The starting design is a 67-residue minibinder with two helices, a loop and a C-terminal strand. Its target is Dephospho-CoA kinase domain containing, isoform CRA_c, from Amniota. Every structure and binding outcome here comes from computation rather than experiment.

Target sequence: MFLVGLTGGIASGKSSVIQVFQQLGCAVIDVDVIARHIVQPGCPAHRRIVEAFGTEVLLENGDINRKVLGDLIFNQPDRRQLLNSITHPEIRKEMMKETFKYFLRAGNVPTRLLVSTSF

Starting design: SLMKEFMATTEKFFDTLLKFKDTGDEKYFQELKRLLRRINELALQIEIAAGIISGPHPAFQMELLIQ

Modelled complex:
Amino acid sequence: MFLVGLTGGIASGKSSVIQVFQQLGCAVIDVDVIARHIVQPGCPAHRRIVEAFGTEVLLENGDINRKVLGDLIFNQPDRRQLLNSITHPEIRKEMMKETFKYFLRAGNVPTRLLVSTSF
Amino acid sequence: SLMKEFMATTEKFFDTLLKFKDTGDEKYFQELKRLLRRINELALQIEIAAGIISGPHPAFQMELLIQ
């Protein structure tokens, strides 16, 4: 296994770089995708977000309203810290699971793994 | 053990990555580069010890953290 890191802003062309790595056979762990998945209804983080911030942060279908939640934590370090304390453990667990899935995969060829994130 | 160190280092890398994502602080970016290099060293050592790869491979880490 060989792990490579990719970070960049939304307009940095990161998606084009990710596509090149995928064309080369690199497995990709996208932190932004994982972050969205672990807050879906039925996940522990979803329940804990509702407990901490109320149902006001939900869309009508029960999904997290990321705009509303983002507005709530904007310029509020204590609320951002609370949200991170709920979500980061779940994101970290999923990233570890994905990493070890590729590391423990049957095969003789070292897997190249790209970890991608936006900030 | 190598496996314990690999797991702990990888966990620290992802924790530091989330801190960098939240803050943009350059100190976390420098720490990420160090941790990434160490993760790849440990992975290679484990793969050699497990017989997956025969001997040290000259393919060194390329840390590609594009900002």

The binder's first helix lies along a helical face of the target. F14 rests against target M95, M96, T99 and V115, and L18 against target H88, I91 and M95, while E11 and D15 form salt bridges with target R92. The second helix meets the target's N-terminus and target F103. In the strand, L65 and Q67 make backbone hydrogen bonds with target G5 and T7.

## Trial 1

Should I prioritize F14L + N40Y when choosing which binders to make?

Prediction: No, deprioritize it; expected binding falls sharply.

Leucine offers less surface than F14 to the patch around target M95 and M96. Tyrosine adds bulk where N40, in the second helix, hydrogen-bonds to the backbone of target L3. Either could spoil the fit, but the variant has no reliable placement to inspect. The starting design remains the running best.

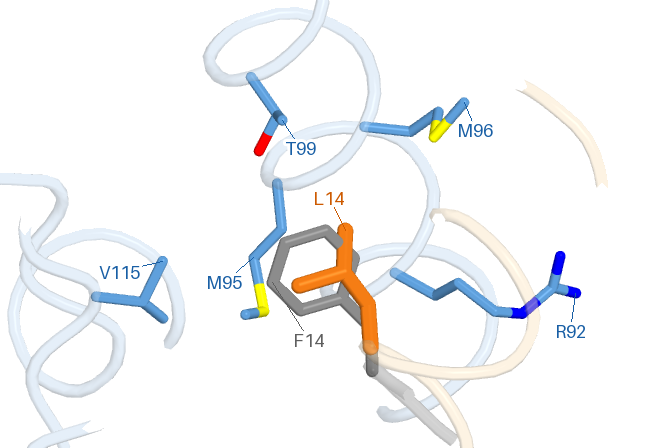
F14L, with the old side chain in gray, the new one in orange, and target R92, M95, M96, T99 and V115 in blue. In every panel, a dashed line is a polar contact in that particular model; the discussion ignores those that don't recur across predictions.

## Trial 2

Is L17K + I66E harmful or helpful?

Prediction: Very harmful, apparently.

L17 in the first helix grazes target V31, V115 and T117, and I66 in the strand grazes target T7. With both charged, no convincing complex emerges. Partly burying a charge may be costly even where contact is light.

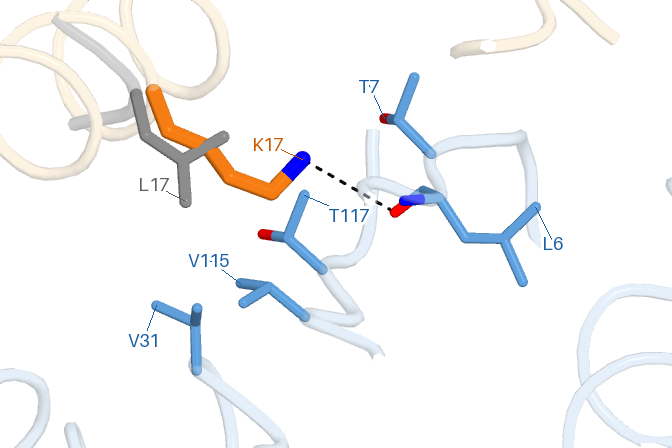
L17K with target L6, T7, V31, V115 and T117.

## Trial 3

What's the verdict on E11D + L65K?

Prediction: Favourable: modelled binding improves greatly.

The shorter D11 keeps the salt bridge with target R92, but the binder shifts. Where L65 paired with target G5, K65 makes backbone hydrogen bonds with target V115 and T117 and lies against target L114. F13 leaves target L3, while M7 gains target M96. The new strand pairing plausibly explains the gain, though neither change can be credited alone. Both carry forward into the running best.

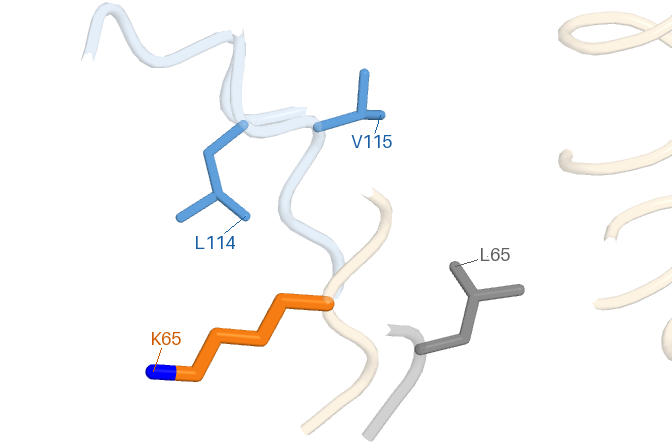
L65K with target L114 and V115, the old binder laid onto the new pose.

## Trial 4

Does the A43T + E63M variant hold on to the target more tightly?

Prediction: Seemingly not; its grip loosens.

In the strand, E63 forms a salt bridge with target R112 and backbone bonds with target L113 and V115. Uncharged M63 loses these and sits by target G5 in a shifted pose. T43 keeps the second helix's contact with target F103 and adds target M1, so the lost pairing seems the likelier cost.

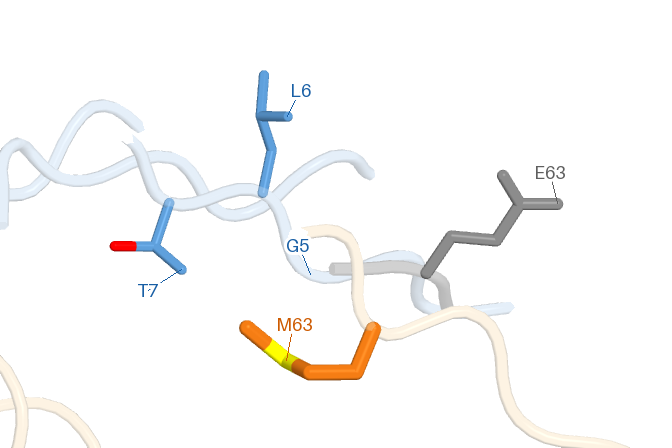
E63M with target G5, L6 and T7, the old binder laid onto the new pose.

## Trial 5

Should I prioritize F60H + E63V?

Prediction: No; computed binding drops steeply.

The strand's F60 fills a hydrophobic patch of target Y102, F103, A106 and L113, whereas the more polar H60 only brushes target F2. V63 gives up the salt bridge and backbone pairing. Starting contacts return, such as F13 with target L3, suggesting a slide toward the original arrangement.

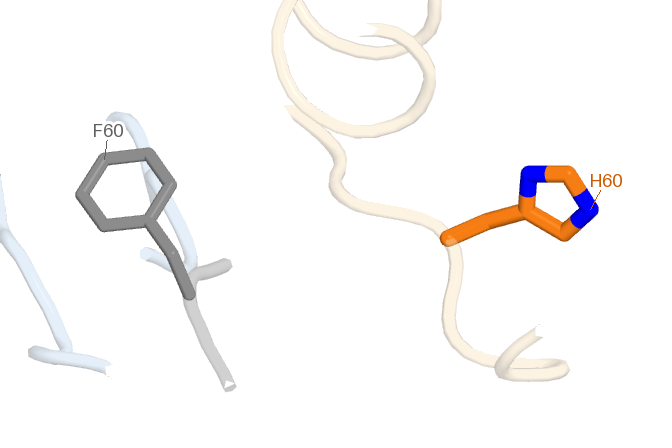
F60H, the old binder laid onto the new pose, with no target residue close enough to draw.

## Trial 6

Is L17I + A59S harmful or helpful?

Prediction: Neither, apparently.

I17 stays hydrophobic and lightly touches target V115 and T117. In the loop, S59 keeps alanine's backbone bond with target T111 and adds a hydrogen bond to the backbone of target A106. Such a bond may merely replace one with water. Neither change is kept.

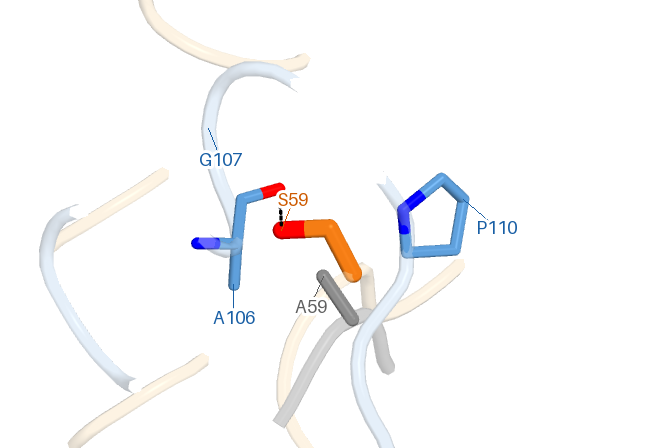
A59S with target A106, G107 and P110.

## Trial 7

What's the verdict on F60Y + E63W?

Prediction: Unfavourable, with much weaker binding expected.

The binder shifts, and neither new residue keeps a lasting target contact. The patch around target Y102 may not accommodate tyrosine's hydroxyl, and tryptophan cannot replace the charge that paired with target R112. The two effects cannot be separated here.

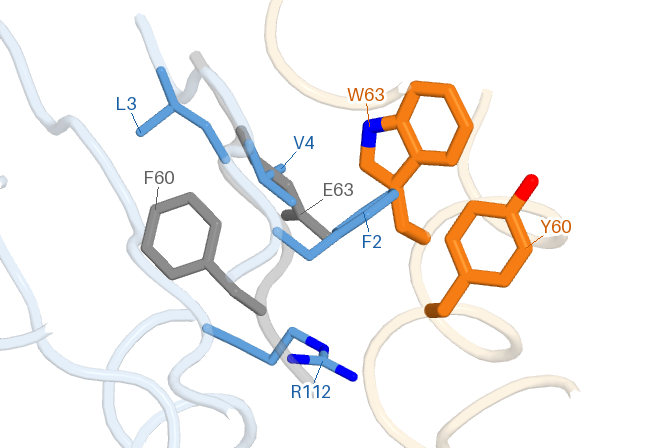
F60Y + E63W with target F2, L3, V4 and R112, the old binder laid onto the new pose.

## Trial 8

Does the A59I + F60M variant hold on more tightly?

Prediction: Seemingly not; its grip loosens greatly.

Both positions move from target A106 to target F2, and the backbone bond with target T111 disappears. Flexible methionine may be a poor substitute for the flat ring, or branched isoleucine may crowd the entry to the strand.

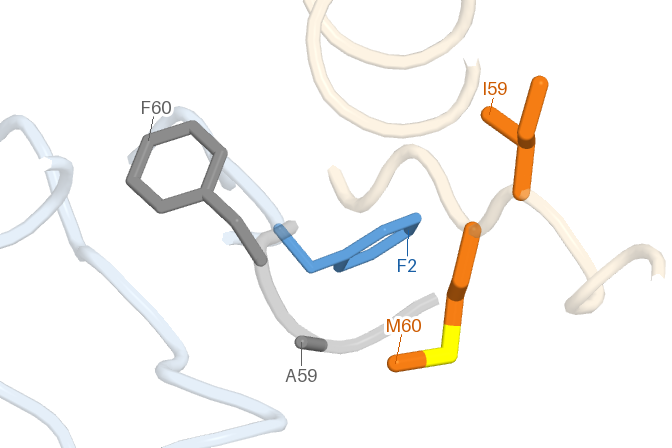
A59I + F60M with target F2, the old binder laid onto the new pose.

## Trial 9

Should F13L + D15I be high on my list to make?

Prediction: No, deprioritize it; modelled binding falls a long way.

I15 still touches target R92 but cannot complement its charge as aspartate can. F13 has no lasting target contact, and L13 only skims target L3 in a shifted pose. These contacts hardly explain so large a loss; perhaps F13 supports the binder's own fold.

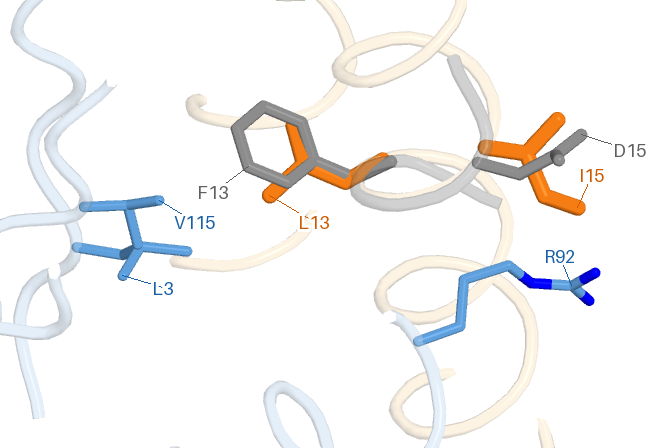
F13L + D15I with target L3, R92 and V115.

## Trial 10

Is E63D + Q67S harmful or helpful?

Prediction: Strongly harmful, apparently.

D63 keeps the negative charge yet loses target R112, possibly because it is one carbon shorter. S67 loses the backbone bonds Q67 made with target T117 and F119. The strand's pairing thus fails at both positions as the binder shifts.

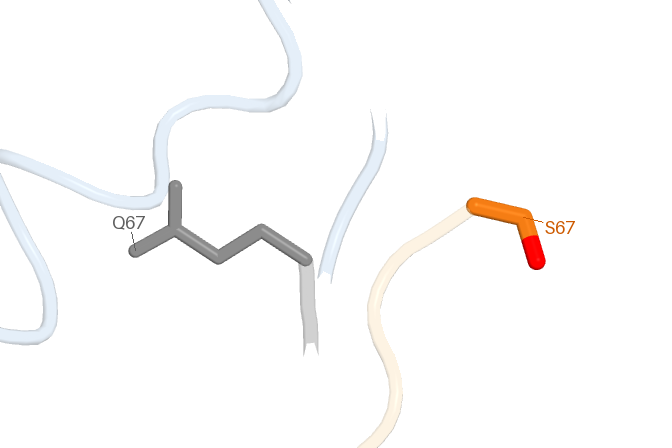
Q67S, the old binder laid onto the new pose, with no target residue close enough to draw.

## Trial 11

What's the verdict on I53V + P56G?

Prediction: Favourable: computed binding improves.

Neither loop position holds a steady target contact before or after, so contacts do not explain the gain. Replacing rigid proline with glycine might let the helices and strand settle with less strain, though valine could also contribute. Both changes join the running best.

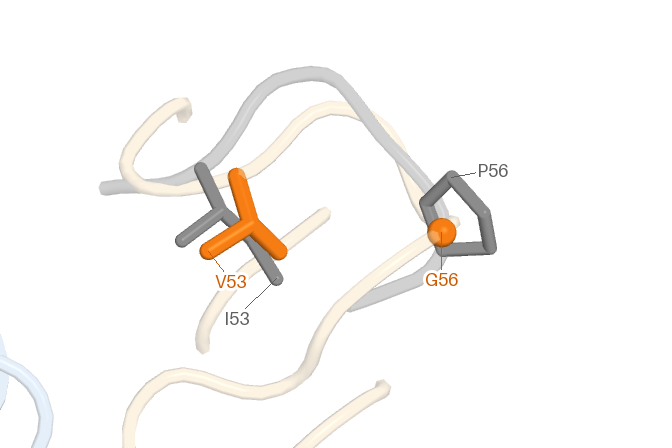
I53V + P56G, with no target residue close enough to draw.

## Trial 12

Does the F6I + L18E variant grip the target more tightly?

Prediction: Seemingly not; its hold is far weaker.

The variant finds no dependable position. L18 normally nestles among target H88, I91, R92 and M95, where glutamate would probably bury a charge despite the nearby arginine. F6I also removes an aromatic partner for target F103.

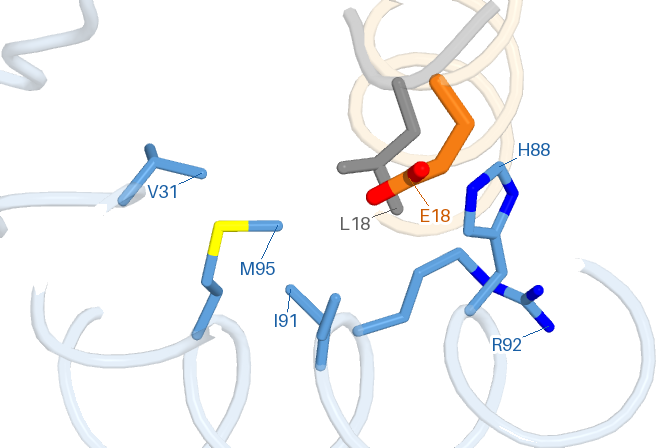
L18E with target V31, H88, I91, R92 and M95, the variant laid onto the earlier design's pose.

## Trial 13

Should I prioritize F14E + L18M?

Prediction: No; expected binding falls sharply.

The complex cannot be modelled with confidence. Methionine keeps position 18 hydrophobic, so suspicion falls mainly on glutamate, which puts a charge where F14 met target M95, M96 and V115. Neither change is tested alone, however.

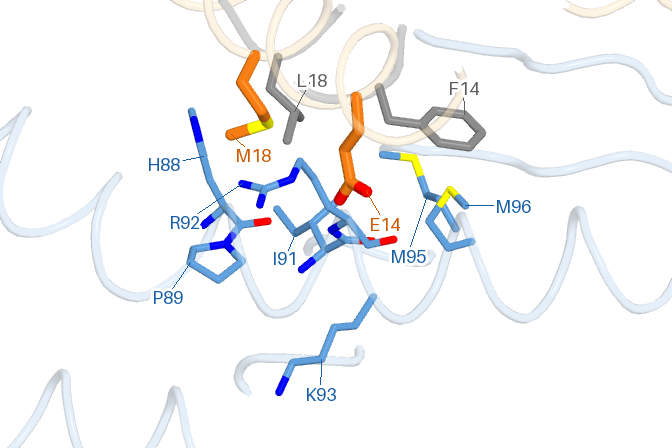
F14E + L18M with target H88, I91, R92, M95 and M96, the variant laid onto the earlier design's pose.

## Trial 14

Is E47V + Q67L harmful or helpful?

Prediction: Harmful, apparently, and by a wide margin.

L67 retains the backbone bonds with target T117 and F119 and adds contact with target V17 and I18. V47, in the second helix, loses only a glancing touch on target F103. The contacts leave this loss unexplained, although valine's low helix propensity could matter.

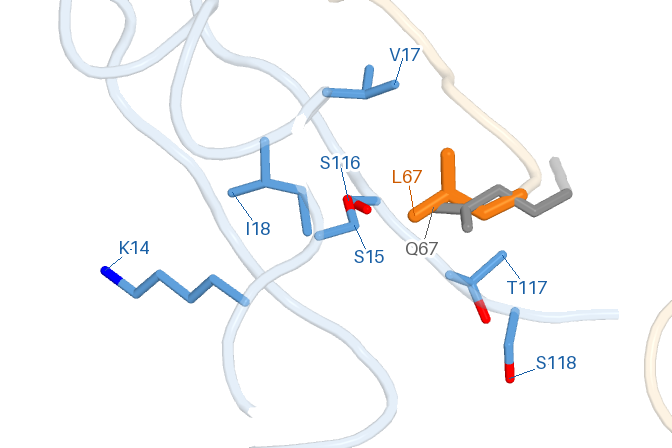
Q67L with target K14, V17, I18, S116 and T117.

## Trial 15

What's the verdict on D11Y + Q67H?

Prediction: Neutral. Modelled binding is about the same.

Y11 trades the salt bridge with target R92 for a hydrogen bond and packing. H67 keeps its backbone pairing, reaches target K14 and V17, and hydrogen-bonds to target S116. Gains and losses may cancel, and the running best stands.

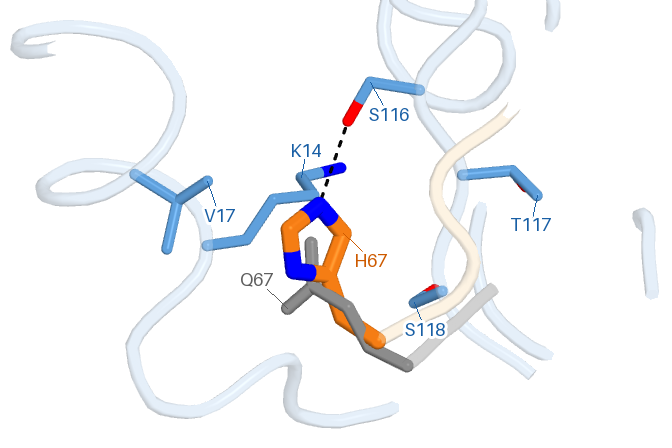
Q67H with target K14, V17, S116, T117 and S118.

## Trial 16

Does the A59M + K65L variant hold on more tightly?

Prediction: Seemingly not; its grip stays similar.

M59 adds contact with target V109 and P110, and L65 with target V17, while both keep their backbone bonds. Restoring the original leucine leaves the strand in place, so lysine appears unnecessary for that pairing in this setting. Neither change carries forward.

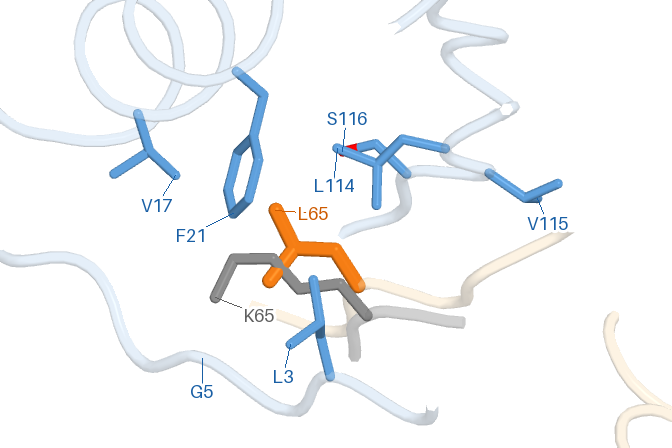
K65L with target L3, V17, L114, V115 and S116.

## Trial 17

Should I prioritize D11Q + D15Q?

Prediction: No particular reason; expected binding is essentially unchanged.

Both salt bridges with target R92 vanish, though Q11 still rests on target M96. Exposed charge pairs compete with water, which may be why these seem dispensable. The running best keeps its aspartates.

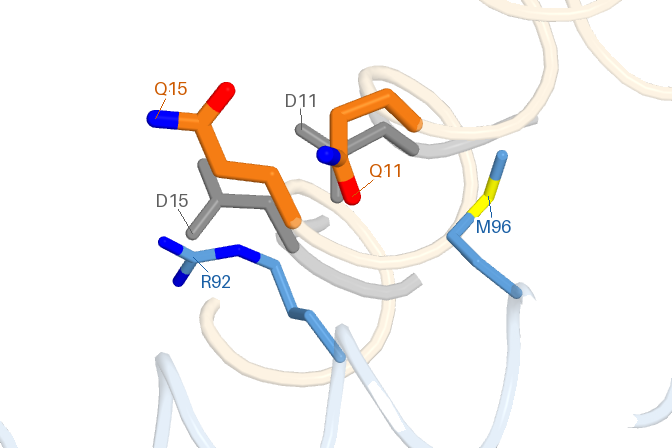
D11Q + D15Q with target R92 and M96.

## Trial 18

Is L18F + F60M harmful or helpful?

Prediction: Severely harmful, apparently.

No trustworthy pose results. Phenylalanine may be too bulky for leucine's site by target I91 and M95, while methionine removes the ring that met target Y102 and F103. Staying hydrophobic appears insufficient when the shapes change.

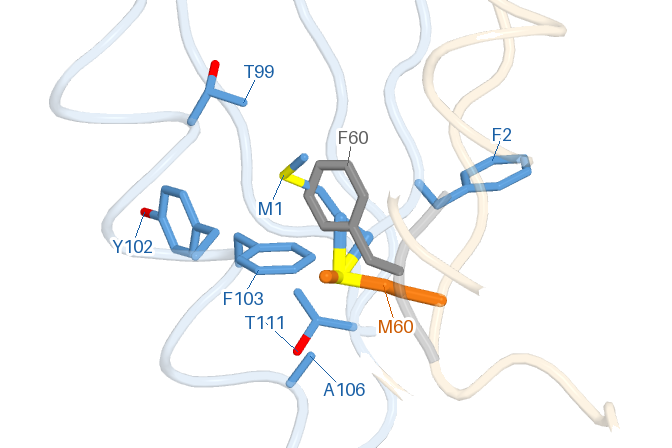
F60M with target T99, Y102, F103, A106 and T111.

## Trial 19

What's the verdict on E47V + L64W?

Prediction: Unfavourable, with far weaker computed binding.

L64 lies against target V115, where tryptophan may crowd the strand, but the variant's placement is too uncertain to tell. E47V now features in two large losses, which casts suspicion on it despite E47's faint contact with target F103.

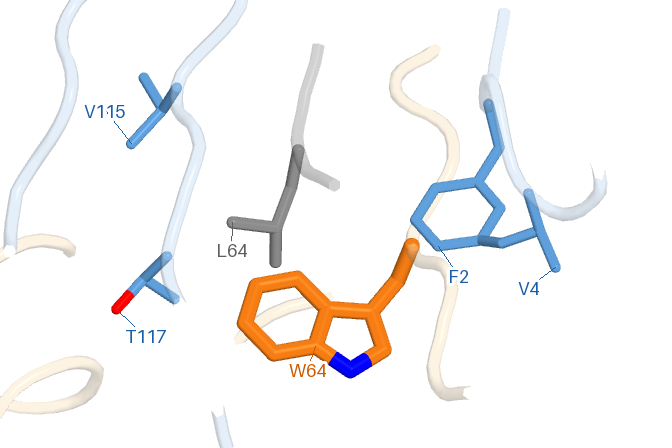
L64W with target F2, V4, V115 and T117, the variant laid onto the earlier design's pose.

## The resulting design

The best design overall carries E11D + I53V + P56G + L65K. It is predicted to bind far better than the starting design, with a confidently modelled interface.

Final design: SLMKEFMATTDKFFDTLLKFKDTGDEKYFQELKRLLRRINELALQIEIAAGIVSGGHPAFQMELKIQ

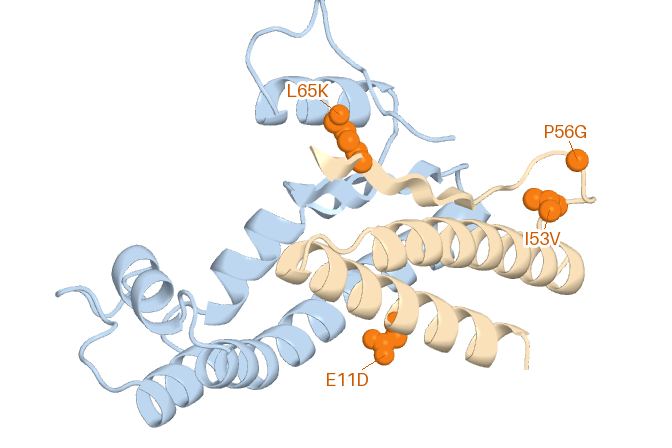
The whole final complex, with the target pale blue, the binder pale orange and the side chains that differ from the start as orange spheres.

The predictions favor a binder that grips with both a helix and a strand. On the first helix, they favor aromatic F14 against target M95, M96 and V115, aliphatic L18 by target I91 and M95, and F6 against target F103. K21 and D22 add salt bridges with target D32 and R80, though neither is varied. Positions 11 and 15, beside target R92, accept neutral polar side chains.

The favored strand pairs its backbone with the target stretch from T111 to F119, with phenylalanine at 60 against target Y102 and F103 and glutamate at 63 reaching target R112. Position 65 accepts lysine or leucine, and the preceding loop fares better with V53 and G56 together.

Because the changes come in pairs, single-position lessons remain inferences. Still, the predictions argue against charges at 14, 17 and 18, added bulk at 18 and 64, valine at 47, and replacing F60 or E63. Extra contacts at the edges bring no clear predicted gain, so the priority is to preserve the hydrophobic fit and the strand pairing.